# Nanobody edits at the strand surface of a tail terminator

The binder covers a surface of the tail terminator protein made mostly of β-strands and their adjoining loops, where a cluster of arginines lies beside a hydrophobic patch. It is a nanobody (VHH) of 117 residues. All structures and changes in binding described here are computed predictions, not measurements.

Target sequence: MTTDPILFPDPQRATRDALRATLPAYGIDADVTMSRPSHTPGVPLARPHIRVRTGTPTRDTPASASALVRLTVFDRDEGAAMALAAKVEAILLAEASSSDVRSFGPVSGPVPGTDQDTGEPIALVTVQARLRPRHLRKE

Starting nanobody: EVQLVESGGGLVQPGGSLTLSCAASGFTFSIDLMAWYRQAPGKKRELVAYILDEGITVYMKSVKGRFTISRDNAKNSVYLQMNSLRAEDTAVYYCAAMVDFSPLDYWGQGTLVTVSS

This is the structural model for those sequences.
Amino acid sequence: MTTDPILFPDPQRATRDALRATLPAYGIDADVTMSRPSHTPGVPLARPHIRVRTGTPTRDTPASASALVRLTVFDRDEGAAMALAAKVEAILLAEASSSDVRSFGPVSGPVPGTDQDTGEPIALVTVQARLRPRHLRKE
Amino acid sequence: EVQLVESGGGLVQPGGSLTLSCAASGFTFSIDLMAWYRQAPGKKRELVAYILDEGITVYMKSVKGRFTISRDNAKNSVYLQMNSLRAEDTAVYYCAAMVDFSPLDYWGQGTLVTVSS
Repeated sequence: MTTDPILFPDPQRATRDALRATLPAYGIDADVTMSRPSHTPGVPLARPHIRVRTGTPTRDTPASASALVRLTVFDRDEGAAMALAAKVEAILLAEASSSDVRSFGPVSGPVPGTDQDTGEPIALVTVQARLRPRHLRKE
Repeated sequence: EVQLVESGGGLVQPGGSLTLSCAASGFTFSIDLMAWYRQAPGKKRELVAYILDEGITVYMKSVKGRFTISRDNAKNSVYLQMNSLRAEDTAVYYCAAMVDFSPLDYWGQGTLVTVSS
């Protein structure tokens, strides 16, 4: 039985950082952010963009938590967005981990969609991030 | 108390148009996703379309290009514009909502759309 308070990292930042650390090894040159891409409507993105959004972490125990992660993949067309989304899902499920994230689990594979404001094609992937606990220690 | 109330269903001829509305009330958190589902007689309930609070839309294949989902975040409302209606679109249409990435746990009672001569 532990008496240390347990804190979990921000799943949104943690997932962004895990993707940034992992994707280059697979030759994926994409922007990974927590916000929409900034670009001129009607002009193709110079680079693919992956937006990370997450829900509030849910604790199963005082020392274990997970969060749902939604990835929105922007690319020049639907085929490109769907292909990139499939690769990103596979990479996350197979090996993405960090000091903040223990593992990612499957929830929903790539689904094509559209950004209503710009008309741009996107692909959505949902995974579950299993977060690593951090013990708060008195100083 | 959380409620979703659909409106706008009715009888319409093939090729016609109809707008469904759904108003959400009683939510203490922002609604992440609002969706329309439908259930035809003898069939399973199926997703028609959904829209995220950030404006990302997803449509089932058979309605893409004919139906348009939109939302008004200030009113917590979602709309479904249905054009070029077919007999196959006859169903009870349900509004649904997701809060904080939870499974879709909030459902309206449905509104009937009948497409027939």

Numbering is sequential along each chain and follows no antibody scheme. Initially, acidic residues in the binder's CDR1 and CDR2 loops face target R51, R53 and R70. CDR2 also covers target V111, I122 and L124, while CDR3 reaches target T56 and L68. Each variant is compared with its parent sequence, the best design up to that point.

## The arginine cluster and its borders

Variant 1 combines D32I in CDR1 with G55D and I56V in CDR2, and ranks far worse. No reliable binding pose emerges. In the parent sequence, D32 forms salt bridges with target R53 and R70, G55 makes a backbone hydrogen bond with target Q116, and I56 rests against target D115, I122 and L124. Disturbing any of these could be responsible, and the edits are dropped.

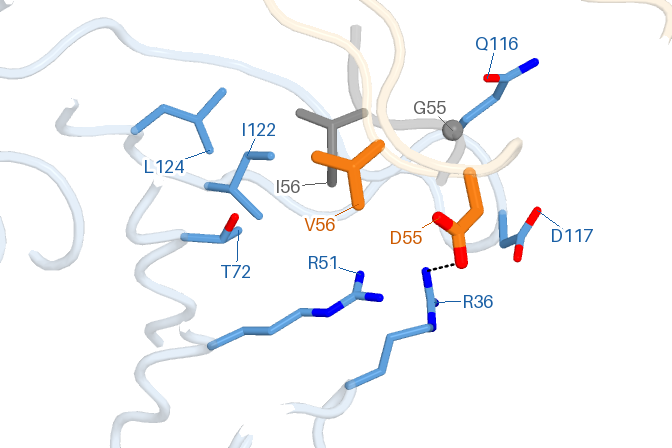
Binder edits I56V and G55D near target Q116, I122 and L124, with old side chains gray, new ones orange and target residues blue. Only one of the repeated predictions is pictured each time, with dashes for its possible hydrogen bonds; only those that persist from model to model count as bonds in the text.

Variant 2 carries F29S in CDR1, E54D in CDR2 and F101I in CDR3, and is expected to be a stronger binder. The shorter D54 keeps its salt bridge to target R51 but gives up those to R53 and R70. I101 retains the phenylalanine's packing against target R53, T54, L68 and R70, while binder D100 takes over contact with target G55. Binder position 29 has no stable contact before or after. Smaller side chains may fit better among the arginines, although no edit is isolated. All three are carried forward.

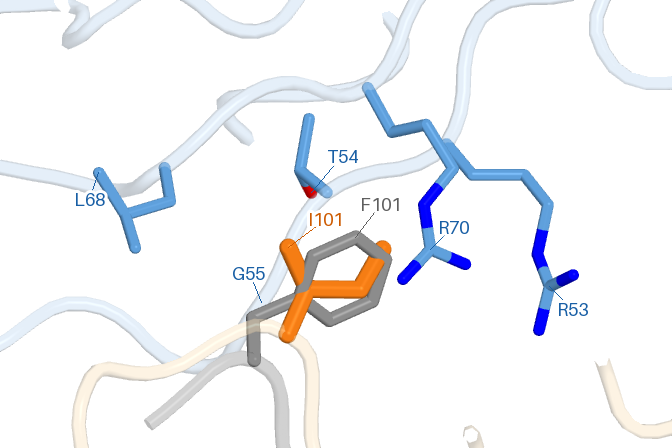
Binder edit F101I beside target R53, T54, G55, L68 and R70.

With M98E and P103L, both in CDR3, variant 3 ranks better. E98 forms a salt bridge with target R70, where methionine had no lasting contact. L103 loses the proline's slight contact with target L68, so the new charge pair is the likelier explanation. Both edits enter the parent sequence.

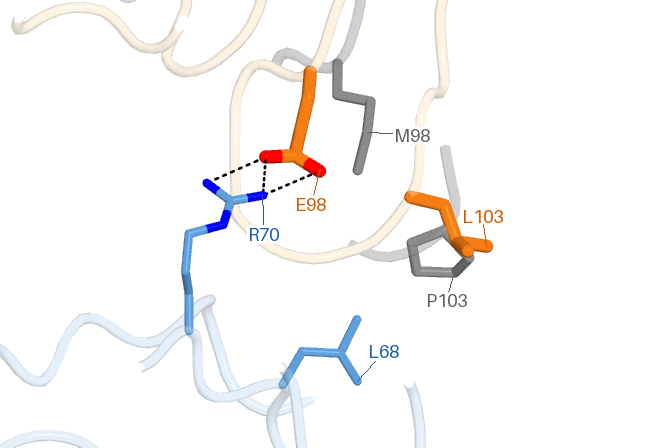
Binder edits M98E and P103L near target L68 and R70.

Variant 4 pairs L33E in CDR1 with E98R in CDR3, and the modelled interaction gets weaker. The bridge from E98 to target R70 disappears, as does the marginal contact from L33. Binder D54 also trades a bridge with target R36 for one with R53, against which binder I101 stops packing. A positive charge plausibly suits this basic surface poorly. Neither edit is kept.

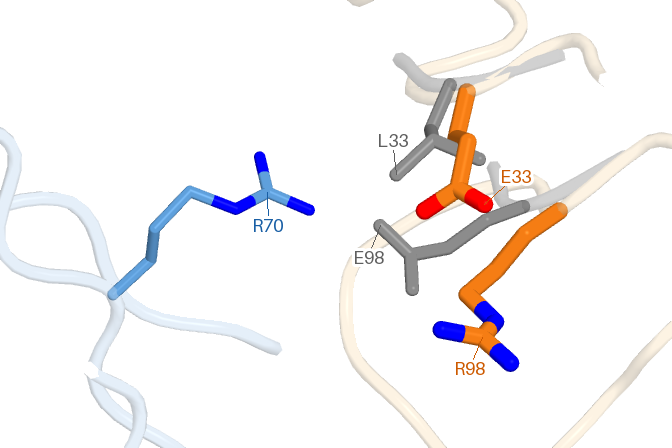
Binder edits E98R and L33E with target R70.

## The hydrophobic patch and neighboring strands

Variant 5 introduces I56H and Y59N in CDR2 and S102W in CDR3, a set predicted to be very harmful. The binder cannot be placed with confidence. In the parent sequence, I56 lies against target F74 and I122, whereas Y59 and S102 only graze target Q116 and L68, respectively. The more polar histidine may suit the patch poorly, though the other edits could also matter. The parent sequence stands.

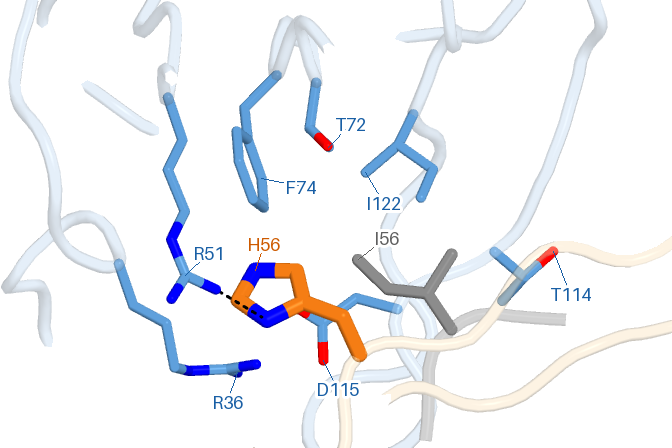
Binder edit I56H near target T72, F74, D115 and I122.

Variant 6, with L33E in CDR1 and V99P in CDR3, ranks far worse and is discarded. Its pose is uncertain, and the old contacts explain little: L33 only brushes target R70, and V99 has no consistent partner. An effect on the binder's own loop shape is possible.

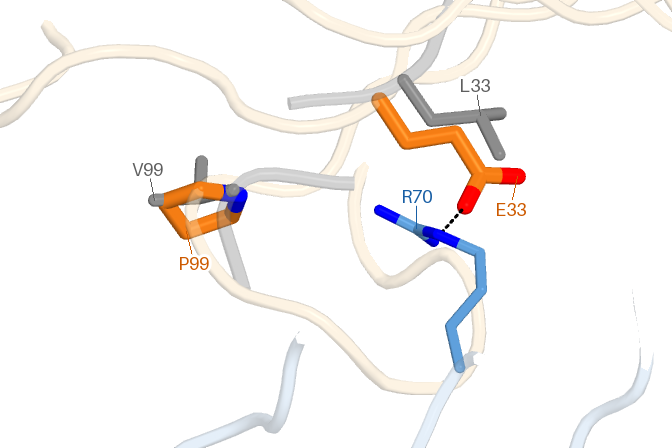
Binder edits L33E and V99P with target R70.

In variant 7, D32T in CDR1 and I56L in CDR2 are predicted to stabilize the complex. L56 keeps the packing against target F74 and I122 and adds D115, perhaps because leucine branches farther from the backbone. T32 gives up the salt bridge to target R53, which therefore appears dispensable in this setting. Both edits are carried forward.

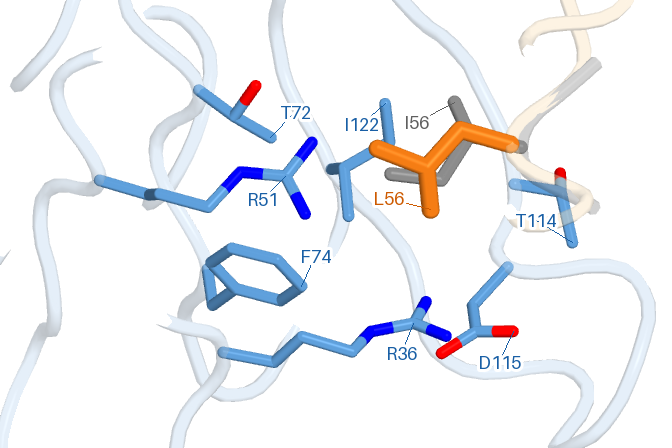
Binder edit I56L beside target F74, D115 and I122.

Variant 8 alters CDR2 with Y50M, I51N and V58A, and is expected to be a much weaker binder. The packing of Y50 against target L124 and of V58 against target V111 fades to glancing contact, while binder position 51 remains peripheral to target Q116. Binder D53 and D54 also lose their bridges to target R53 and R36, respectively. Reduced hydrophobic bulk may loosen the whole loop. The edits are dropped.

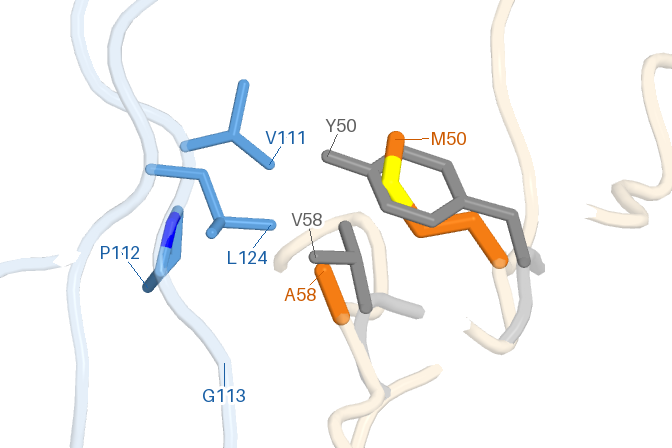
Binder edits V58A and Y50M near target V111, P112, G113 and L124.

## The target loops and the rim of the arginine cluster

G55T in CDR2 and I101P in CDR3 make variant 9 rank far worse, and neither is retained. There is no dependable pose to inspect. In the parent sequence, G55 hydrogen-bonds to the backbone of target Q116, and I101 sits against target R53, T54, L68 and R70. Replacing glycine and introducing proline both restrict the backbone, so either loop might be distorted.

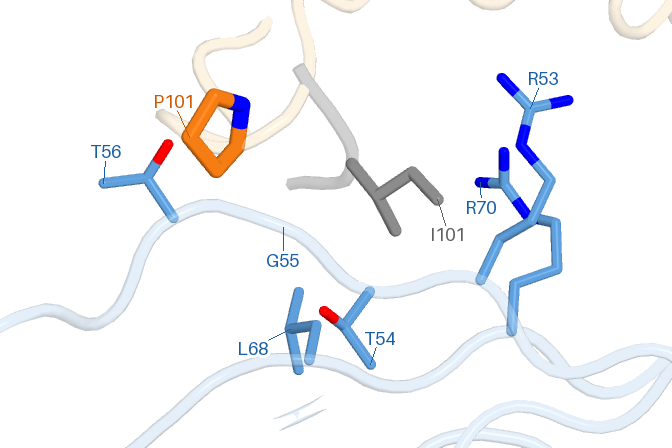
Binder edit I101P, laid onto the parent's pose, near target R53, T54, L68 and R70.

Variant 10 combines L33E, L52W and D100Q, one in each CDR, and is predicted to destabilize the complex greatly. Its placement is unresolved. The parent's D100 hydrogen-bonds to both the backbone and side chain of target T56, a geometry that the longer, neutral glutamine may not reproduce. Binder L33 and L52 only skim target R70, with L52 also near R51, but added charge or bulk there could contribute. The parent sequence is unchanged.

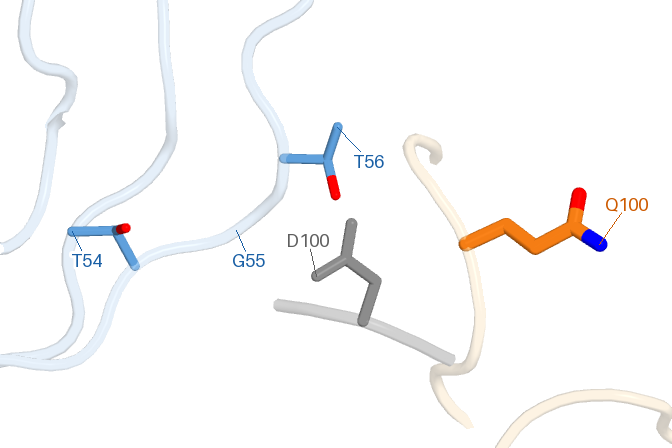
Binder edit D100Q, laid onto the parent's pose, beside target T54, G55 and T56.

Variant 11 carries L33Y in CDR1 and L52I in CDR2, and ranks far worse. It yields no trustworthy pose, and the leucines' faint contacts with the target arginines do not explain so large a loss. One or both may help shape the binder's loops, and both leucines stay.

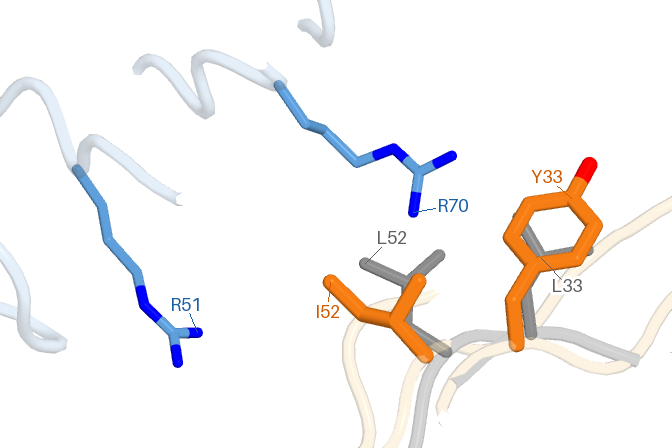
Binder edits L52I and L33Y near target R51 and R70.

With D54E in CDR2 and D100K in CDR3, the modelled interaction of variant 12 gets much weaker. E54 still bridges to target R51 but exchanges the R36 bridge for one with R53. K100 loses the aspartate's hydrogen bonds to target T56 and hardly reaches that loop. This loss, along with a positive charge near the arginines, may be the larger cost. Neither edit is kept.

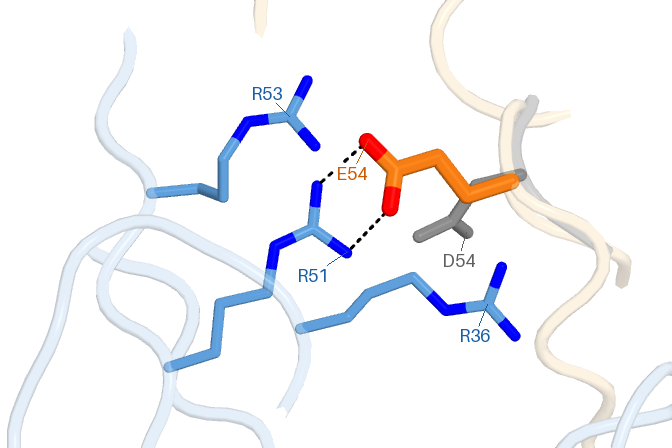
Binder edit D54E among target R36, R51 and R53.

## The strand face beneath CDR2

Variant 13 brings together L56N and V58I in CDR2 and I101L in CDR3, and is expected to bind far more weakly. No pose can be assigned reliably. Asparagine puts a polar group where L56 meets target F74, D115 and I122. The other edits reshape side chains that rest on target V111 and around target L68, so the cause remains ambiguous. All three are discarded.

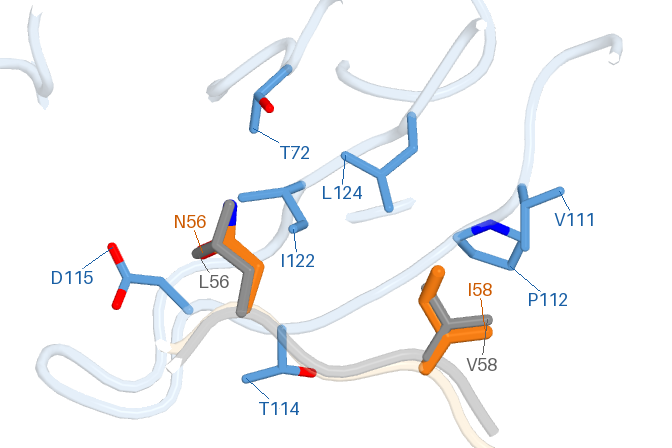
Binder edits L56N and V58I near target V111, D115, I122 and L124.

The CDR2 edits of variant 14, D54E and L56S, are predicted to be harmful. E54 keeps the bridge to target R51 but loses both the bridge and the hydrogen bond to R36. S56 leaves target F74 and only grazes D115 and I122, suggesting that serine is too small and polar to cover the patch. The parent sequence stands.

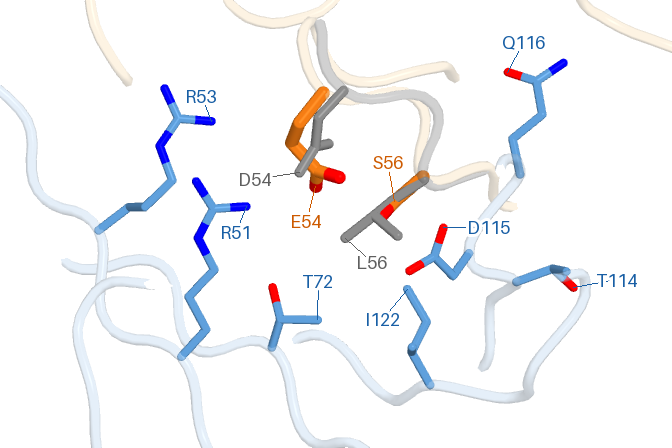
Binder edits L56S and D54E near target R51, D115 and I122.

Variant 15, with Y50W and L56I in CDR2, ranks about the same. Tryptophan lies against target L124 as tyrosine does, and I56 keeps target D115 and I122 while exchanging F74 for L124. Binder D54 loses its bridge to target R36, and binder D100 its packing against target G55. Preserved hydrophobic coverage may explain the tolerance, but the edits are not adopted.

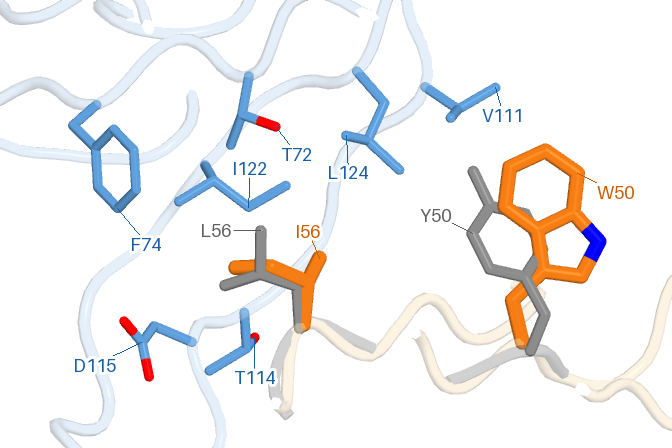
Binder edits L56I and Y50W beside target F74, D115, I122 and L124.

## The whole interface

The best design is variant 7, which carries F29S, D32T, E54D, I56L, M98E, F101I and P103L. It ranks far better than the starting nanobody, and its interface is predicted with moderate confidence.

Final nanobody: EVQLVESGGGLVQPGGSLTLSCAASGFTSSITLMAWYRQAPGKKRELVAYILDDGLTVYMKSVKGRFTISRDNAKNSVYLQMNSLRAEDTAVYYCAAEVDISLLDYWGQGTLVTVSS

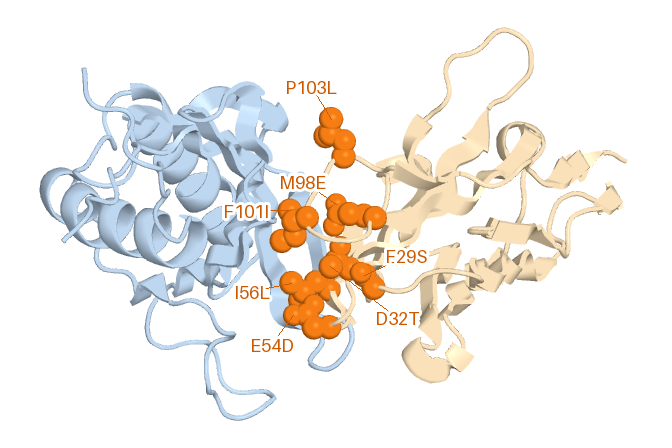
The final complex, with the target pale blue, the binder pale orange and side chains that differ from the start as orange spheres.

Against the arginines, the predictions favor well-placed acidic side chains: binder D53 for target R53, D54 for target R36 and R51, and E98 for target R70. Beside them, they favor hydrophobic coverage, with an aromatic residue at binder position 50, leucine or isoleucine at 56, valine at 58 and isoleucine at 101. Binder L103 also meets target L68 in the final model. Hydrogen bonds border this core, from binder D100 to target T56, binder T57 to target T114, and binder G55 and I69 to target Q116, while framework K64 pairs with target E78.

The predictions disfavor positive charge at binder positions 98 and 100, polar residues at 56, and replacement of binder L33, L52 or G55. Because every variant combines edits, these preferences are inferred from patterns across variants and are not isolated effects.